User: The target is a lipid/polyisoprenoid-binding YceI-like domain-containing protein from Gammaproteobacteria: MAVTGFGFPDKSYDVKDIVFSDYHIESDNGQLLNGRITINTLSVDASADKRNWDRNGEWSDAILKMRSTNLVNGLFRYFANNSKITAKVVAISPKQLDLIISINDISQNISLPYQITDGVLKATGSLELKDYSIDEALNVFATVCTYAWHRGKTWTDIKFDFSVPVVQSDCQ

The starting binder is a nanobody: QVQLQESGGGLVQPGGSLRLSCAASGDISPNSLMGWYRQSPGKQRELVATIAFNGAAVHVYSVKGRFTISRENAKNAWYLQMNSLKPEDTGVYYCHAYDQFSGESWGQGTQVTVSS

This is the structural model for those sequences.
């Protein structure tokens, strides 16, 4: 799974390829339906998108490391459920995948279009972090990140991409 | 690297109060986050509360309304006021500081025991 976050008042600053190294997947007999993922947000690595503000150069390794530690210490450590987020597949139709996503112990239903190619399901979606009651955490995050690196604005809508292997029974 | 020292732990009855203090050995940067964590028996260390240099604070849900984090920037100190204590609050309490340039610092821990 990869996440994209946004900054700057005009939303022109993006950070792509934010990933998590510590996650756990459970399934009922290998099926996608009722499949569950638990992600430890404290395992975040936001160092892959090295592009600087002007997109004509790269941040130093030290700044890229700092990006991940700021997410941990300025945002994710304040999420409920020991900073873990969860998602569950609750329905699969020909046109969409229905998920329950839980962040900060708040659950929201999300429906996504998907594609299956060579036994792999791929989906792209977006969500609004404000729907998960994180305003206090965002105020803390502003003191370390929003004002110094995002010119006063960190957008709370994020994009995410994921891929998961599927079995033939998942198609029907 | 700053060194952190907790004080104010002890034994209290359920419903009682304690005030924890953290003193830093050096200046705390305006970019720093100051916090309290705890470790209950048989559990991992968990966040209790964090406060930014400008006073923005967050408390975990299990302590909201009972615990209050505060700071004195001129003294390089922050505090945890714990009211309406429950046996579930028993554990070792650690002060914590995070600075994006110099990293994390942890105190040695102070024992809080809530028992009748």
């Amino acid at each position: 799974m990869a996440v994209t976050g946004f900054g700057f008042p005009d939303k022109s600053y993006d950070v792509k390829d934010i990933v998590f190294s510590d996650y756990h997947i459970e399934s009922d007999n290998g099926q996608l339906l009722n499949g569950r993922i638990t992600i430890n947000t404290l395992s975040v690595d936001a160092s892959a998108d090295k592009r600087n503000w002007d997109r004509n150069g790269e941040w130093s390794d030290a700044i890229l490391k700092m990006r991940s530690t700021n997410l941990v210490n300025g945002l994710f450590r304040y999420f409920a459920n020991n900073s873990k987020i969860t998602a569950k597949v609750v329905a699969i139709s020909p046109k969409q995948l229905d998920l329950i996503i839980s962040i900060n112990d708040i659950s929201q239903n999300i429906s996504l279009p998907y594609q299956i190619t060579d036994g792999v399901l791929k989906a792209t979606g977006s969500l609004e972090l404000k729907d998960y009651s994180i305003d206090e955490a965002l105020n803390v995050f502003a003191t370390v990140c929003t004002y110094a690196w995002h010119r006063g604005k960190t957008w709370t809508d994020i994009k995410f991409d994921f891929s998961v292997p599927v079995v033939q029974s998942d198609c029907q | 690297q700053v060194q952190l020292q907790e004080s104010g732990g002890g034994l209290v009855q359920p419903g009682g109060s304690l005030r924890l203090s953290c003193a830093a050995s050096g200046d705390i940067s305006p970019n720093s986050l100051m916090g309290w964590y705890r470790q209950s028996p048989g559990k991992q260390r968990e966040l209790v509360a964090t406060i930014a240099f400008n006073g923005a604070a967050v408390h975990v849900y299990s302590v909201k309304g009972r615990f209050t984090i505060s700071r004195e920037n001129a003294k390089n100190a922050w505090y945890l006021q714990m009211n309406s204590l429950k046996p579930e609050d028993t554990g070792v309490y650690y002060c914590h500081a995070y600075d994006q340039f110099s990293g994390e610092s942890w105190g040695q821990g102070t024992q809080v025991t809530v028992s009748s």

Where do they meet?

Reply: The site is mostly helical. The target's M66, T69, N70, N73 and R77 face the binder's CDR3 loop, while its Y78 and the stretch from E136 to V144 mainly meet CDR1, CDR2 and nearby framework. Numbering is sequential along each chain and follows no antibody scheme. All structures here, and every effect of a change on binding, are computed rather than measured.

User: The first round is F53S in the binder's CDR2, where F53 has no steady contact with the target. Is the binder predicted to become less sticky?

Reply: No, it is predicted to be stickier, so F53S is kept. S53 makes no steady contact either, but the binder's Y98 now packs against target N70, and its E104 against target N73. Any benefit is probably indirect.

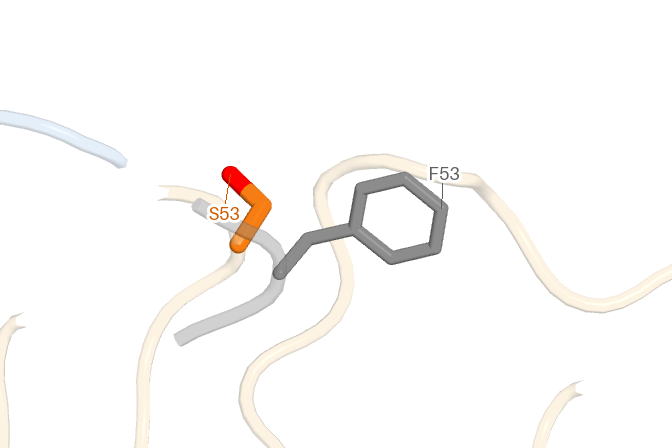
F53S, with the old side chain gray and the new one orange; target residues, blue in close-ups, are too distant to appear here. Dashes in these pictures mark polar contacts in a single prediction; the discussion ignores those that don't recur across predictions.

User: In CDR3, Q100 rests on target M66 and hydrogen-bonds to N70, W149 and the backbone of V144. Is Q100L a stronger predicted binder than the best design so far?

Reply: No, it is predicted to be far weaker, with no reliable bound structure. Leucine's side chain cannot form hydrogen bonds, which may leave polar target groups without a partner.

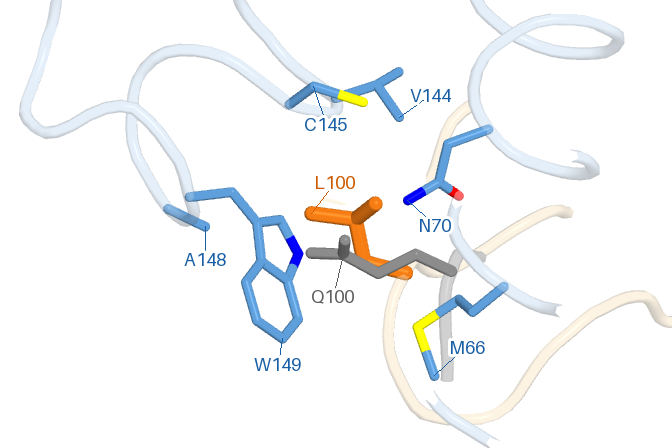
Q100L beside target M66, N70, V144 and W149.

User: This round pairs L33F with Y98G. L33, in CDR1, touches target V140 and V144. Y98, in CDR3, lies against target T69, N70 and N73 and hydrogen-bonds to T69 and N70. Does the pair strengthen modelled binding?

Reply: No, modelled binding gets much weaker, and the binder cannot be placed with confidence. Phenylalanine adds bulk, while glycine removes a side chain altogether. This round alone cannot separate their effects.

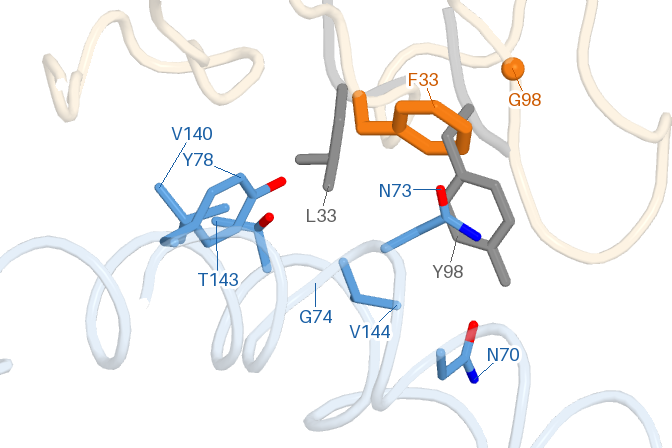
L33F and Y98G laid onto the earlier design's pose, near target N70, N73, Y78, V140 and V144.

User: The binder's F101, in CDR3, sits against target M66. How does F101V stack up against the best design so far?

Reply: Behind it in predicted binding. V101 only grazes M66, and the binder's Y37 loses its packing against target R77. Valine probably lacks the reach and broad face that let an aromatic ring cover methionine.

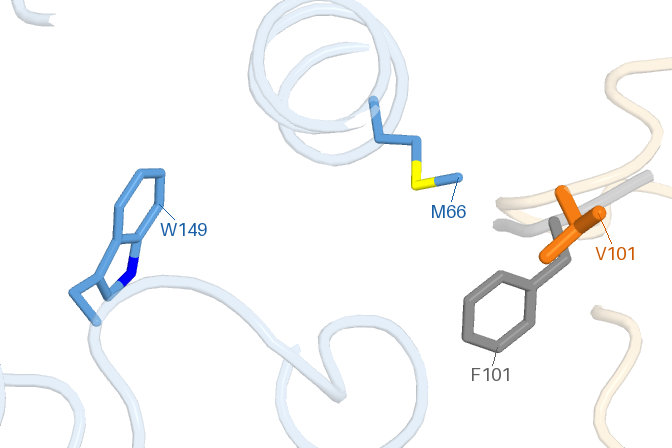
F101V with target M66 and W149.

User: A56 in CDR2 packs against target N139. Give a verdict on A56Q: tighter, looser or the same?

Reply: Looser, by prediction. Q56 merely brushes target N139 and V140. A small side chain may let this loop sit close to the helix in a way that the longer glutamine does not.

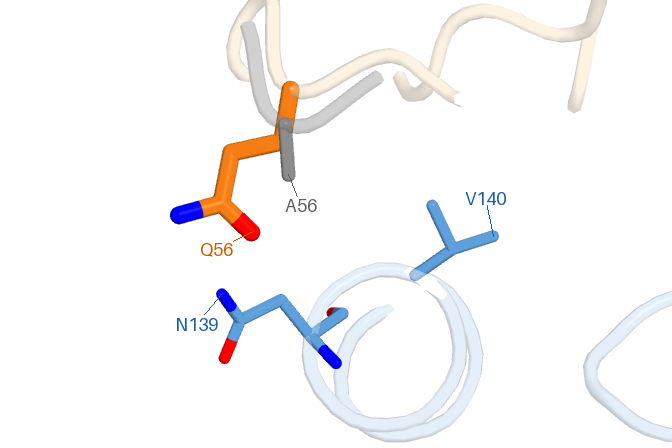
A56Q next to target N139 and V140.

User: Q100R replaces the binder glutamine that contacts target M66, N70, V144 and W149. Is the binder expected to become less sticky?

Reply: Yes, much less sticky in the prediction, and no trustworthy complex emerges. Arginine is longer and charged, and its side chain donates hydrogen bonds without accepting them, so it may be a poor match for the amide's partners.

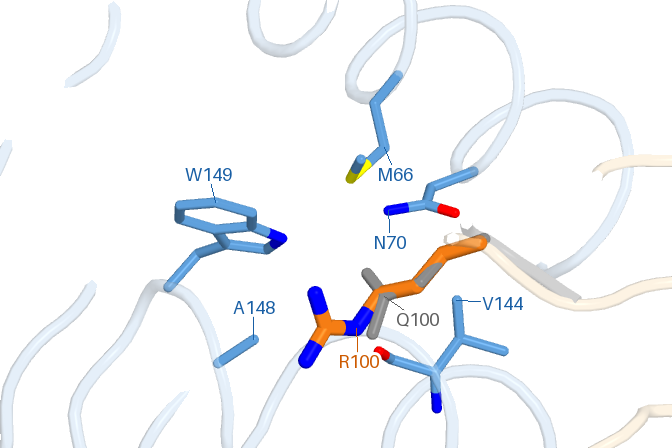
Q100R overlaid on the earlier design's pose, with target M66, N70, V144 and W149.

User: Y98S alters only the binder tyrosine that lies along target T69, N70 and N73. Is this a stronger predicted binder than the best design so far?

Reply: No, it is computed to be far weaker, and its placement is uncertain. Serine keeps a hydroxyl, but without the ring it probably can neither reach the same partners nor cover the helix surface.

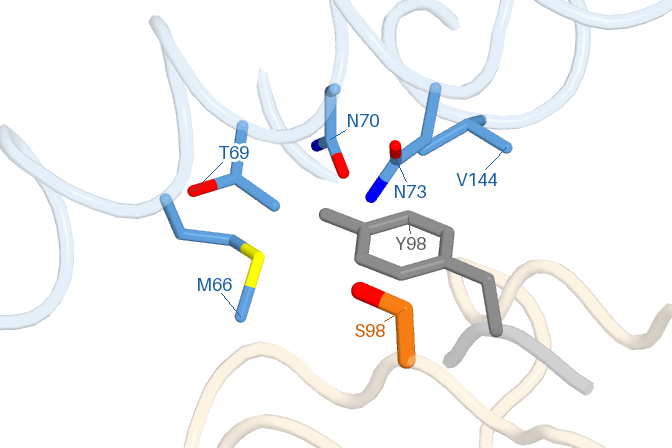
Y98S near target T69, N70 and N73.

User: Now L33F comes alone, at the binder leucine touching target V140 and V144. Does it strengthen predicted binding?

Reply: No, predicted binding falls sharply even with the binder's Y98 intact, and there is no dependable pose. Both side chains are hydrophobic, so the likely problem is fitting a larger, rigid ring against the helices.

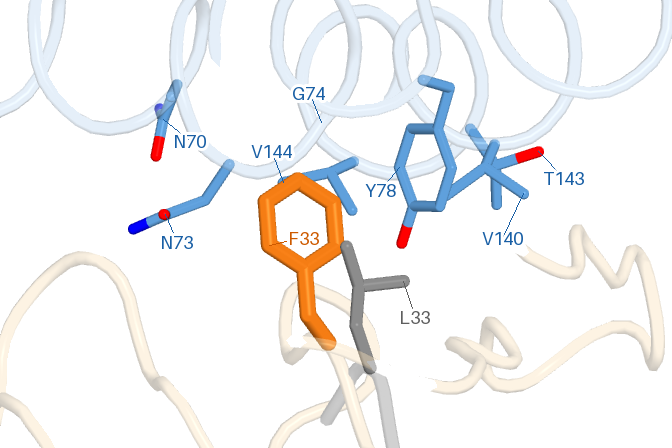
L33F among target N73, G74, Y78, V140 and V144.

User: E104 in CDR3 forms a salt bridge with target R77 and leans on N73. How does E104D compare with the best design so far?

Reply: Far behind it in computed binding, with no clear docking arrangement. Aspartate keeps the negative charge but is one carbon shorter, which suggests that reach matters for pairing with R77.

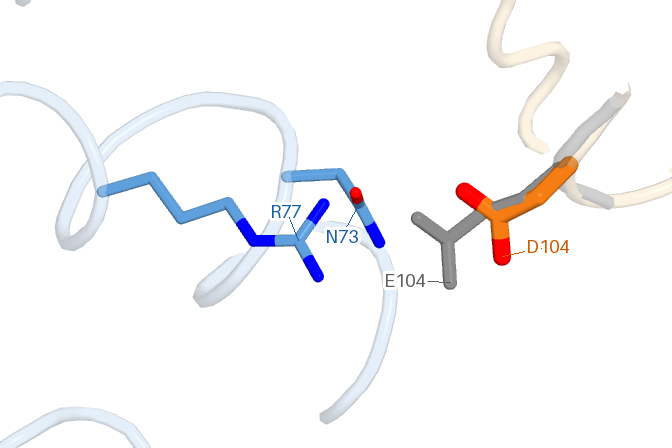
E104D placed on the earlier design's pose, beside target N73 and R77.

User: Q100H puts histidine where the binder's glutamine meets target M66, N70, V144 and W149. Tighter, looser or the same?

Reply: Much looser in the prediction, with no reliable contacts to inspect. Histidine can both donate and accept hydrogen bonds, so that ability alone seems insufficient. Taken with leucine and arginine, it points to a need for glutamine's particular shape and flexible amide.

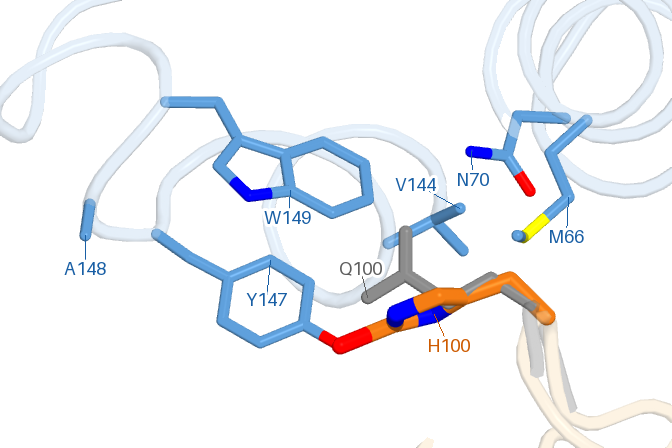
Q100H with target M66, N70, V144 and W149.

User: Y98I swaps the binder tyrosine on target T69, N70 and N73 for a branched hydrocarbon side chain. Does predicted stickiness drop?

Reply: Yes, it is predicted to drop steeply, and the binder finds no convincing position. Neither isoleucine's hydrophobic bulk nor serine's hydroxyl stands in for tyrosine, probably because this spot uses a flat ring and a polar tip together.

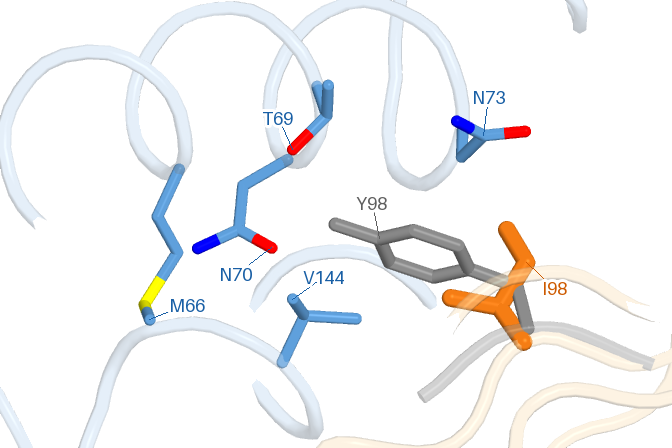
Y98I superimposed on the earlier design's pose, near target T69, N70 and N73.

User: L33R changes the binder leucine next to target V140 and V144. Is it expected to bind more strongly than the best design so far?

Reply: No, it is expected to bind far more weakly, and the complex is unresolved. Arginine would bring a long, charged side chain against nonpolar valines, so both crowding and burial of charge are plausible costs.

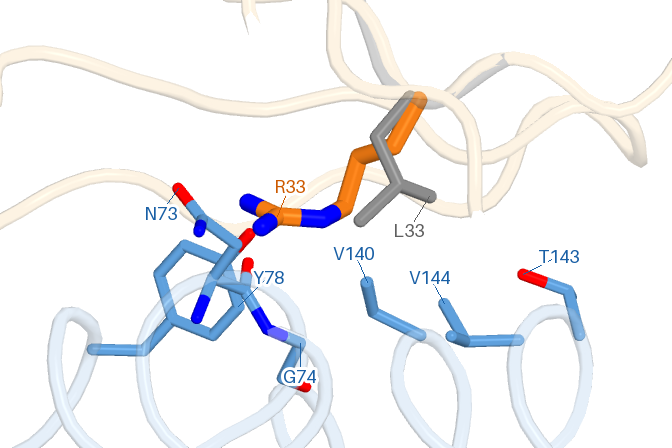
L33R laid onto the earlier design's pose, among target Y78, V140, T143 and V144.

User: V58 in CDR2 nestles against target Y78 and E136. Does V58Y strengthen computed binding?

Reply: No, computed binding is much weaker, with no credible bound arrangement. The space that holds a compact valine may be too tight for tyrosine.

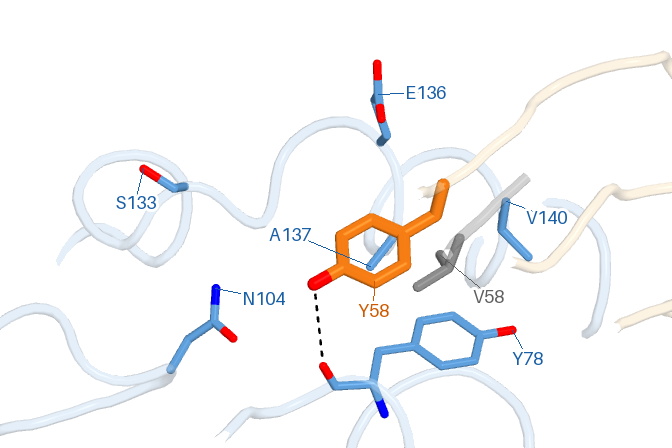
V58Y beside target Y78, E136, A137 and V140.

User: This round combines V58M and E104S. The binder's V58 touches target Y78 and E136, and its E104 touches N73 and pairs with R77. What is the verdict?

Reply: Far looser predicted binding, and the pose is in doubt. Serine cannot form the salt bridge, and methionine may crowd the valine's space, but neither change is isolated here. The best design so far still carries only F53S.

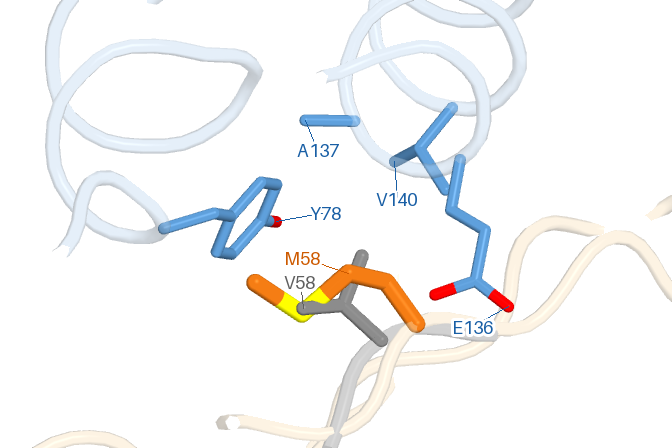
V58M with target Y78, E136, A137 and V140.

User: Next come L33I and A57M together. The binder's L33 contacts target V140 and V144, while A57 in CDR2 only skims E136 and V140. Is the binder predicted to become less sticky?

Reply: No, it is predicted to be stickier, and both changes carry forward. I33 packs against target V140 but no longer V144, and M57 just brushes E136. Elsewhere in CDR2, N54 gains a hydrogen bond to the backbone of target N139 and packs against T143, which the binder's A52 leaves. The binder's A56 also gains contact with target V140.

Isoleucine keeps leucine's size and nonpolar character, unlike phenylalanine or arginine, which are both larger. The gain may come from CDR2 settling differently, though neither change can take the credit alone.

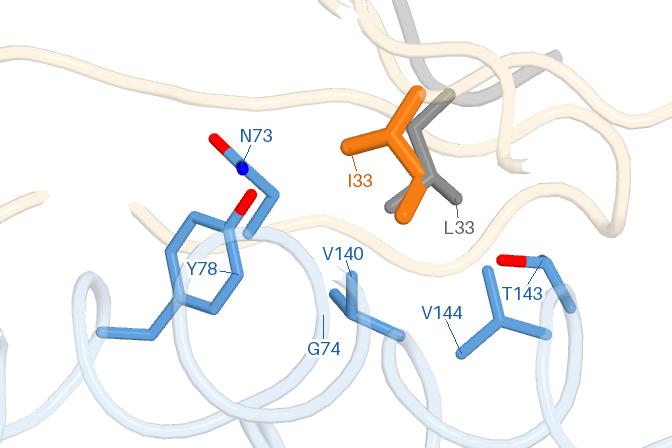
L33I among target Y78, V140, T143 and V144.

User: H59 in CDR2 has no lasting contact with the target. How does H59Y stack up against the best design so far?

Reply: Ahead of it in predicted binding, so it is kept. Y59 has no lasting contact either. The binder's framework Q44 gains a hydrogen bond to target K84, while its Q100 loses the one to target W149. The binder may shift a little, but these contacts do not clearly explain the gain.

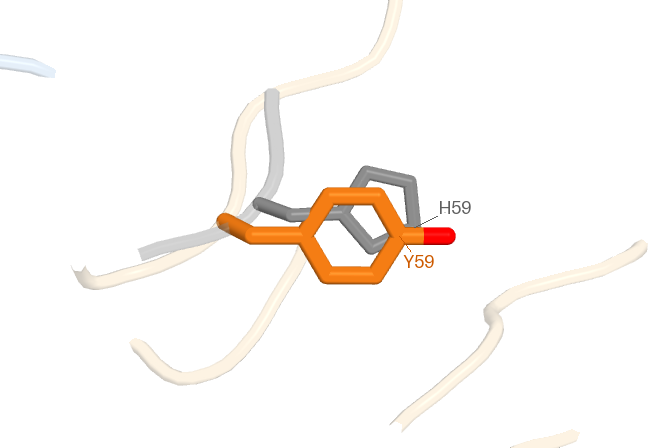
H59Y, with no target residue near enough to be drawn.

User: Which design is best overall?

Reply: The one carrying F53S, L33I, A57M and H59Y: QVQLQESGGGLVQPGGSLRLSCAASGDISPNSIMGWYRQSPGKQRELVATIASNGAMVYVYSVKGRFTISRENAKNAWYLQMNSLKPEDTGVYYCHAYDQFSGESWGQGTQVTVSS

It is predicted to bind far better than the starting nanobody, and its interface is modelled with confidence.

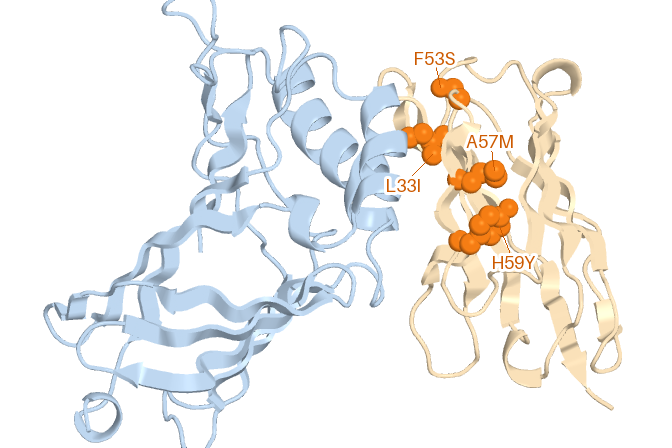
The whole final complex, with the target pale blue, the binder pale orange and the side chains that differ from the start as orange spheres.

User: What does this target want from a binder?

Reply: The predictions favor a CDR3 that keeps its original chemistry. That means tyrosine at binder position 98 to pack and hydrogen-bond along target T69 and N70, and glutamine at 100 to meet M66 and N70. They also favor phenylalanine over valine at 101, against target M66, and glutamate at 104 to reach R77.

Around target Y78 and E136 to V144, they favor modest nonpolar side chains on the binder: isoleucine or leucine at 33, alanine at 56 and valine at 58. The binder's Y37, Q44, L47, T50, A52 and N54 complete the modelled interface, though no round tests them. The predicted gains come with changes at CDR2 positions that have little direct contact, namely S53, Y59, and M57 in company with I33.

The predictions argue against aromatic bulk at binder positions 33 and 58, arginine at 33, glutamine at 56, a shorter acid at 104, and giving up the tyrosine at 98 or the glutamine at 100.